An arginine projecting from a helix, close to a loop that carries a tryptophan, marked this site on an antirepressor C-terminal domain-containing protein from Burkholderiaceae. Facing it was an 86-residue minibinder. All the structures and outcomes here were computed, and none was checked by experiment.

Target sequence: MALLRAKREAANPYAGCRPVTDVAREFHMRRFDLFEWLERAGWLYRAPDGWRPTDEALSGGWVVLRGRGSVRWVQLAPEGVNEIARRIGITGRAAP

Starting binder: MLERELRRVAGPRAARMLRRLRRLGASERQLRAFIYIAELAAENEFELAEAVIFNEANKARSPLDRRLVRLMRRWLREALERVDAQ

The binder lay against the target mainly through helix 4. Its Glu47 and Glu50 formed salt bridges with that arginine, Arg31, while its Leu48 and Ala51 rested on target Trp73 and Val71. From helix 5, Leu80 and Asp84 also reached Arg31.

In the first trial, the binder with Val83→Tyr was predicted to roughly match the starting design. On helix 5, the valine had only grazed target Thr21 and Arg25; the tyrosine packed against both and hydrogen-bonded to Arg25. Contacts lost by binder Asn44, Glu45 and Asp84 may have cancelled that gain, and Val83 stayed.

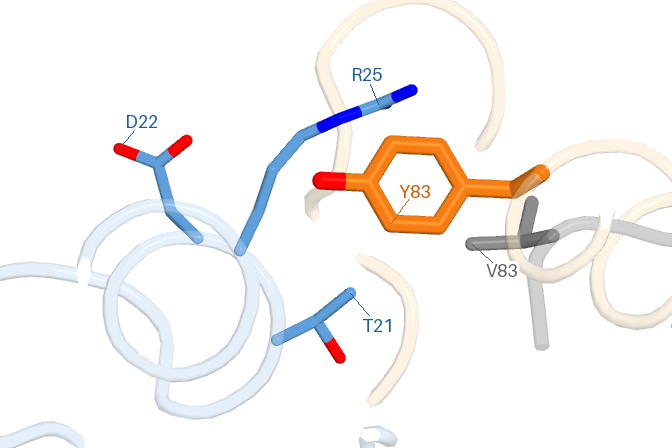
Val83→Tyr, with the old side chain in gray, the new one in orange, and target Thr21, Asp22 and Arg25 in blue. Each close-up shows one of several predicted models, with close polar atoms joined by dashes; only those that persist from model to model count as bonds in the text.

Glu47→Asn greatly weakened predicted binding. The glutamate had paired with target Arg31 while lying against Phe35 and Trp73, and the variant could not be placed reliably. A shorter, neutral amide cannot form that salt bridge, which probably accounted for the loss.

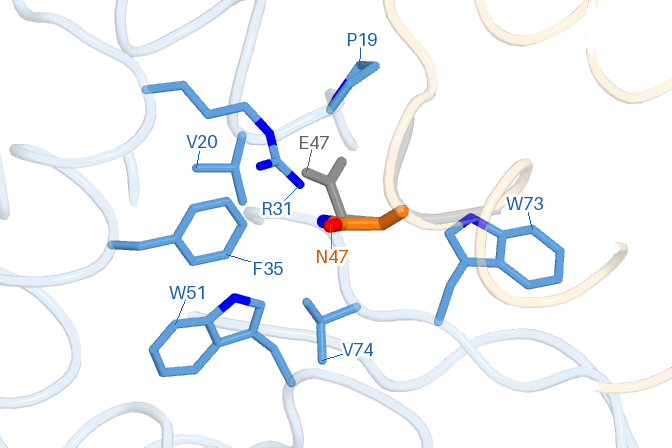
Glu47→Asn, overlaid on the earlier pose, near target Arg31, Phe35 and Trp73.

After Glu45→Tyr and Ala51→Ile, computed binding was far worse than that of the starting design. Binder Glu45, in the loop before helix 4, had touched target Pro19 and hydrogen-bonded to Gln75, while Ala51 sat against Val71. Either larger residue might have crowded the interface, but no dependable pose emerged to show it.

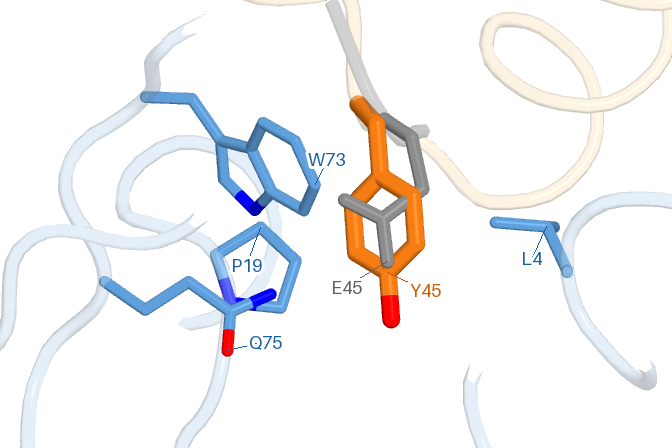
Glu45→Tyr beside target Pro19, Trp73 and Gln75.

Carrying Glu47→Lys and Leu48→Phe, the binder was severely impaired in predicted binding, with no convincing placement. The lysine put a positive charge where an acid had met target Arg31. That seemed a likelier cause than swapping one hydrophobic group for another against Trp73.

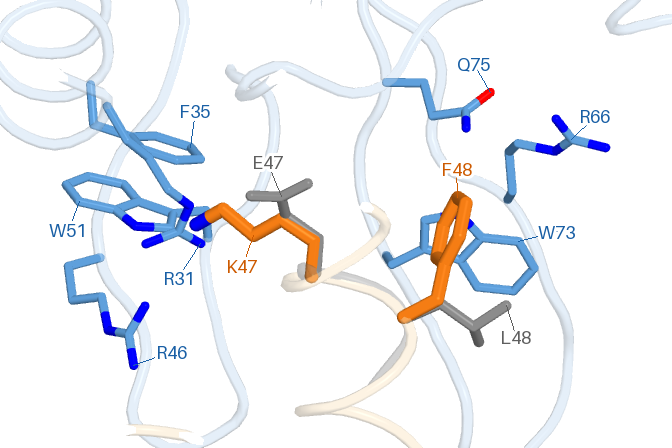
Glu47→Lys and Leu48→Phe, overlaid on the earlier pose, with target Arg31, Phe35 and Trp73.

The binder with Glu47→Gln and Asp84→Trp fell far short of the starting design in the prediction, and its position was uncertain. Glutamine kept the length of glutamate without the charge that paired with target Arg31, and tryptophan replaced a small residue hydrogen-bonded to that arginine's backbone. Either could have been responsible.

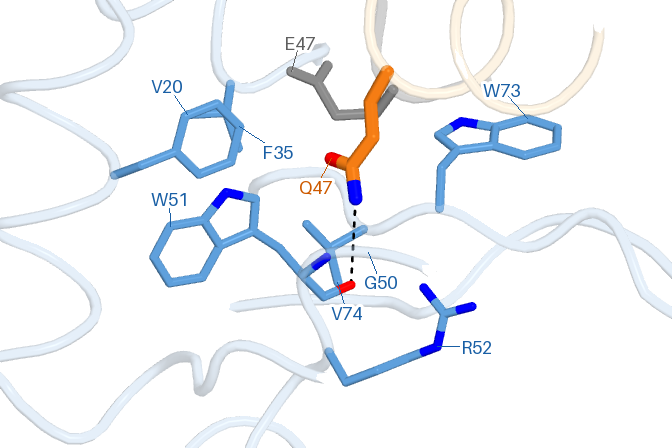
Glu47→Gln among target Val20, Phe35 and Trp73.

Leu48→Phe on its own strengthened predicted binding. The leucine had touched only target Trp73, whereas the phenylalanine reached Val71 as well, so the broader ring appeared to cover this hydrophobic loop better. This became the best design so far, and it pointed to Lys47 as the problem in the earlier pairing.

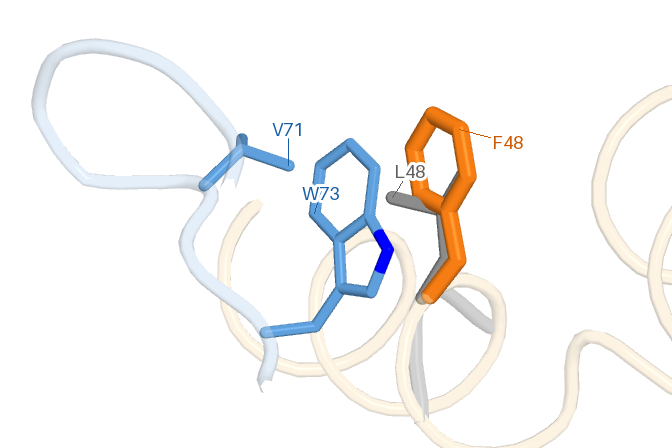
Leu48→Phe against target Val71 and Trp73.

With Glu47→Asp and Glu50→Asp added, modelled binding was better than that of the best design so far. Asp47 gave up target Phe35 and Trp73 but kept the Arg31 salt bridge, and it gained hydrogen bonds to the backbone of Val20 and Thr21 and to the Thr21 side chain. Asp50 kept its own bridge to Arg31 and now packed against it too.

The shorter acids seemed to let helix 4 settle differently: binder Ala51, Phe54 and Asn58 picked up target Trp73, Gly50 and Asp49, respectively, while Glu45 and Phe46 lost contacts. Both changes were kept.

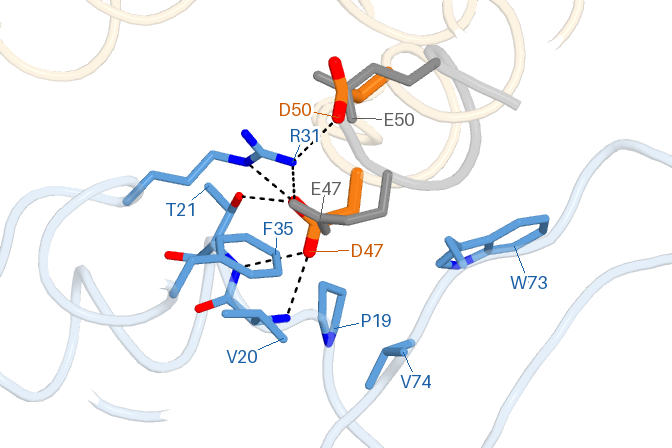
Glu47→Asp and Glu50→Asp with target Val20, Thr21 and Arg31.

Carrying Phe48→Leu and Asp84→Ser, the binder was predicted to bind far less well and had no reliable pose. It lost both the ring spanning target Val71 and Trp73 and the salt bridge that Asp84 by then made with target Arg25. The earlier comparison at position 48 suggested that the ring explained at least part of the drop.

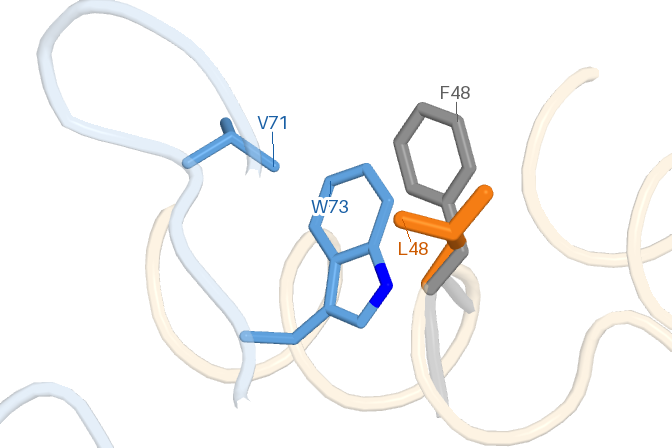
Phe48→Leu, overlaid on the earlier pose, beside target Val71 and Trp73.

The binder with Leu80→Met underperformed the best design so far in the model. The branched leucine had touched both target Thr21 and Arg31, while the more flexible methionine kept only Arg31, suggesting a poorer fit. Other contacts went too, including the hydrogen bond from binder Asn44 to target Asp22.

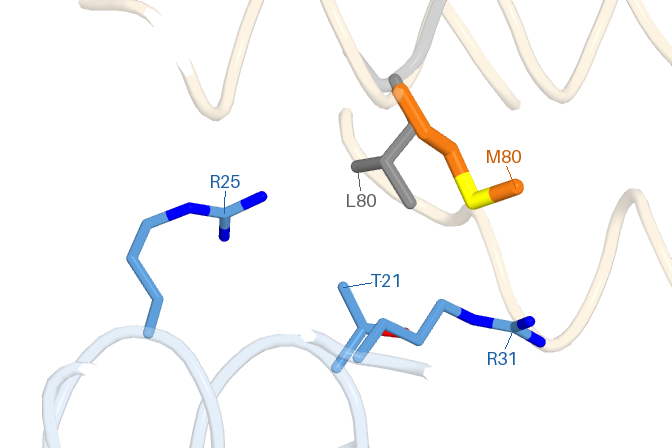
Leu80→Met near target Thr21, Arg25 and Arg31.

Together, Phe46→Leu and Asp84→Asn sharply weakened computed binding. Position 46 only brushed the target with either residue, but the neutral Asn84 reduced the salt bridge with target Arg25 to a glancing contact. The missing charge was the likelier cause. Binder Asn44 also lost its hydrogen bond, and new packing by Phe48 and Val52 did not make up the difference.

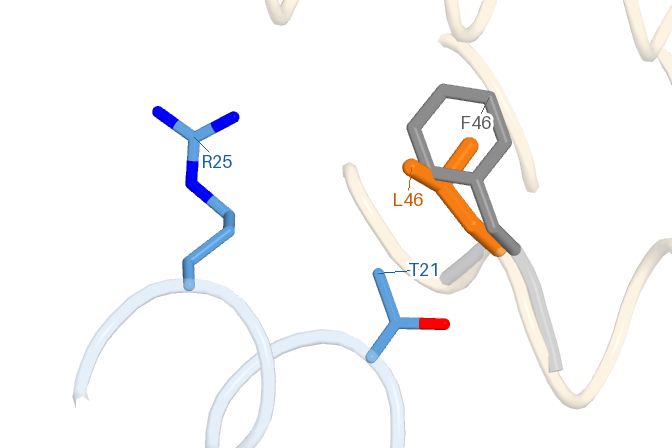
Phe46→Leu near target Thr21 and Arg25.

After Asp47→Ala and Phe48→Met, predicted binding was far below that of the best design so far, with no trustworthy pose. Alanine could make none of the aspartate's polar contacts with target Val20, Thr21 and Arg31, and methionine offered no flat ring to Val71 and Trp73. Both losses may have mattered.

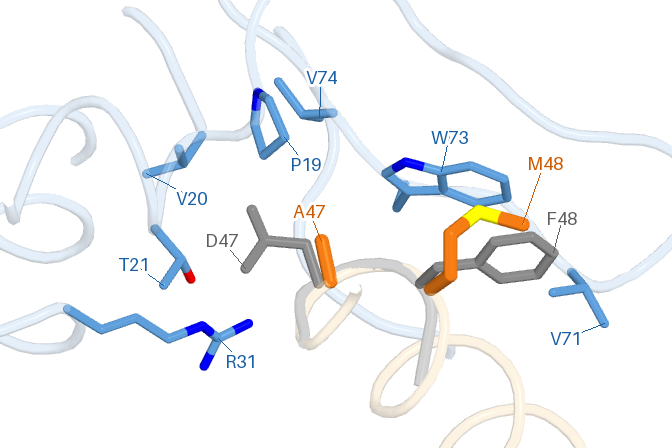
Asp47→Ala and Phe48→Met, overlaid on the earlier pose, with target Thr21, Arg31, Val71 and Trp73.

Carrying Phe48→Trp and Asn55→Asp, the binder improved in predicted binding, and both changes were carried forward. Trp48 lay against target Trp73 but gave up Val71. Farther along helix 4, Asp55 kept the asparagine's hydrogen bond to target Ser70 and its contact with Val71, and added packing against Ser70. A larger ring or a charged hydrogen-bond acceptor could each have helped; the contacts did not settle which.

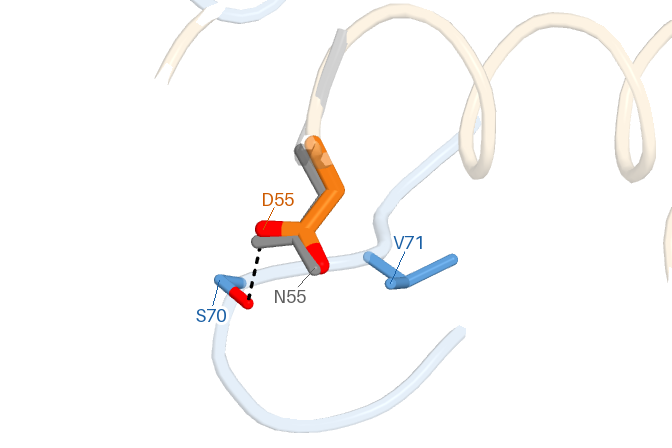
Asn55→Asp beside target Ser70 and Val71.

The binder with Asp47→Glu and Asn58→Arg was predicted to trail this new design. Glu47 kept the Arg31 bridge and returned to target Phe35 and Trp73, giving up the hydrogen bonds to Val20 and Thr21, while binder Asp50 lost its hold on Arg31. Arg58 hydrogen-bonded to target Ser70, where the asparagine had merely skimmed Pro48 and Asp49. The longer acid probably disturbed the seating of helix 4.

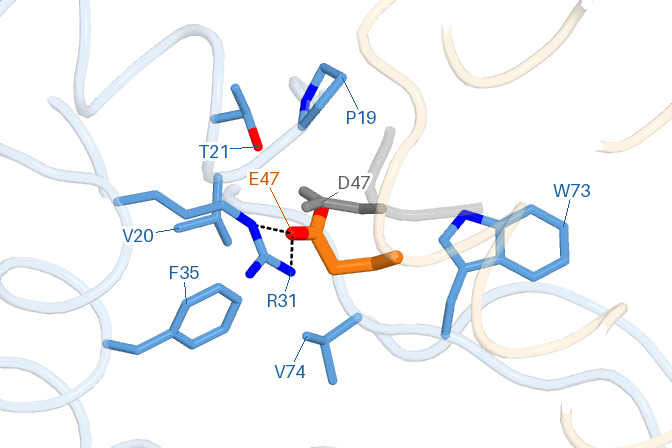
Asp47→Glu among target Val20, Thr21, Arg31, Phe35 and Trp73.

The effect of Phe46→Thr with Asp84→Asn was to weaken modelled binding greatly, leaving the pose uncertain. Phe46 had scarcely reached target Thr21, so suspicion again fell on the lost salt bridge to Arg25, although a β-branched threonine might also have unsettled helix 4.

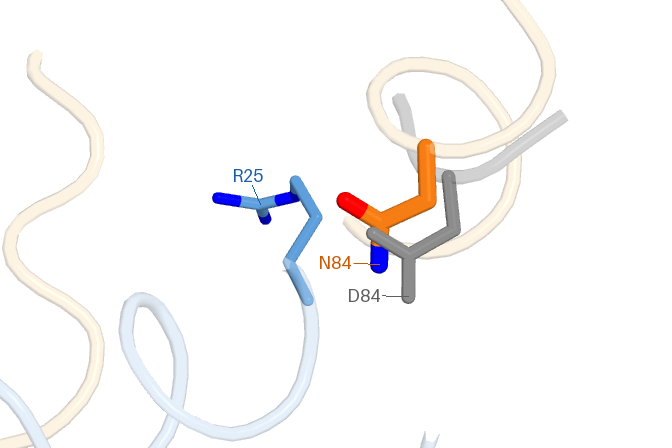
Asp84→Asn, overlaid on the earlier pose, opposite target Arg25.

Following Trp48→Phe and Leu80→Met, computed binding was far worse than that of the best design so far. Phe48 touched target Val71 as well as Trp73, but Met80 lost Thr21 and hardly reached Arg31. As with methionine alone, binder Asn44 lost its hydrogen bond and Asp50 its packing. Met80 probably contributed, and the smaller ring may have added to the cost.

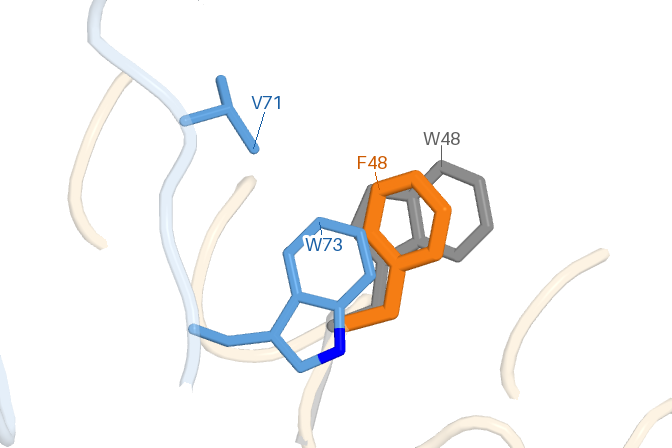
Trp48→Phe against target Val71 and Trp73.

Carrying Asp47→Ser and Asp84→Gln, the binder was heavily impaired in the prediction and could not be positioned with confidence. Both replacements were polar but neutral, suggesting that hydrogen-bonding ability alone could not stand in for the salt bridges to target Arg31 and Arg25.

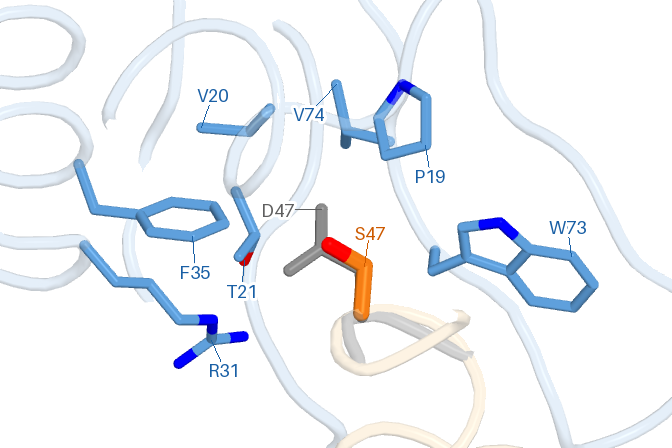
Asp47→Ser, overlaid on the earlier pose, near target Val20, Thr21 and Arg31.

The binder with Asp50→Glu and Asn58→Arg about matched the best design so far in predicted binding, and neither change was kept. Glu50 held the salt bridge to target Arg31 without the packing, and Arg58 again hydrogen-bonded to Ser70. Unless the two effects cancelled, both were tolerated, which implied that acid length mattered more at position 47 than at 50.

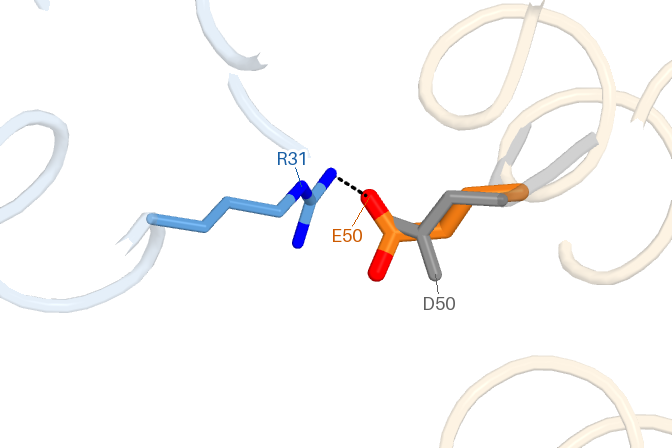
Asp50→Glu opposite target Arg31.

The best design overall combined Glu47→Asp, Leu48→Trp, Glu50→Asp and Asn55→Asp. It was predicted to bind far better than the starting design, with a confidently modelled interface.

Final binder: MLERELRRVAGPRAARMLRRLRRLGASERQLRAFIYIAELAAENEFDWADAVIFDEANKARSPLDRRLVRLMRRWLREALERVDAQ

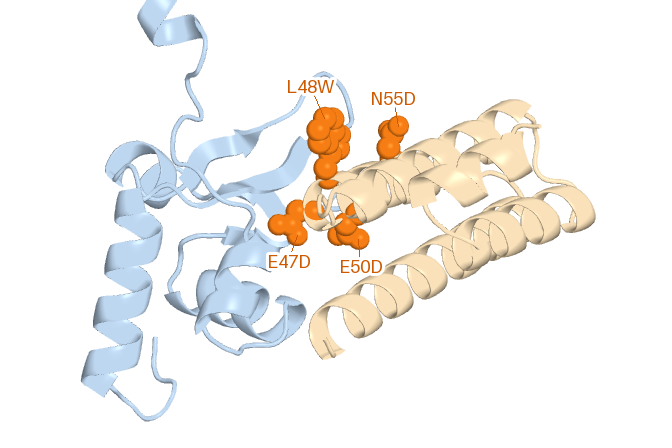
The final complex, with the target in pale blue, the binder in pale orange, and side chains that differ from the start as orange spheres.

The predictions favored a binder that met the target's arginines with acids. Position 47 did best as aspartate, bridging to target Arg31 while hydrogen-bonding to Val20 and Thr21. Either acid appeared to serve at 50, and Asp84 paired with target Arg25. Against the target loop from Ser70 to Trp73, the preference was for an aromatic ring at 48, best as tryptophan together with Asp55, and the small Ala51 was retained beside it. Leucine at 80 suited the surface between target Thr21 and Arg31.

The things to avoid were methionine at 80, a nonaromatic residue at 48 and, above all, loss of the negative charge at 47 or 84. Every variant lacking either acid was predicted to bind far worse, although position 84 was only ever changed alongside another.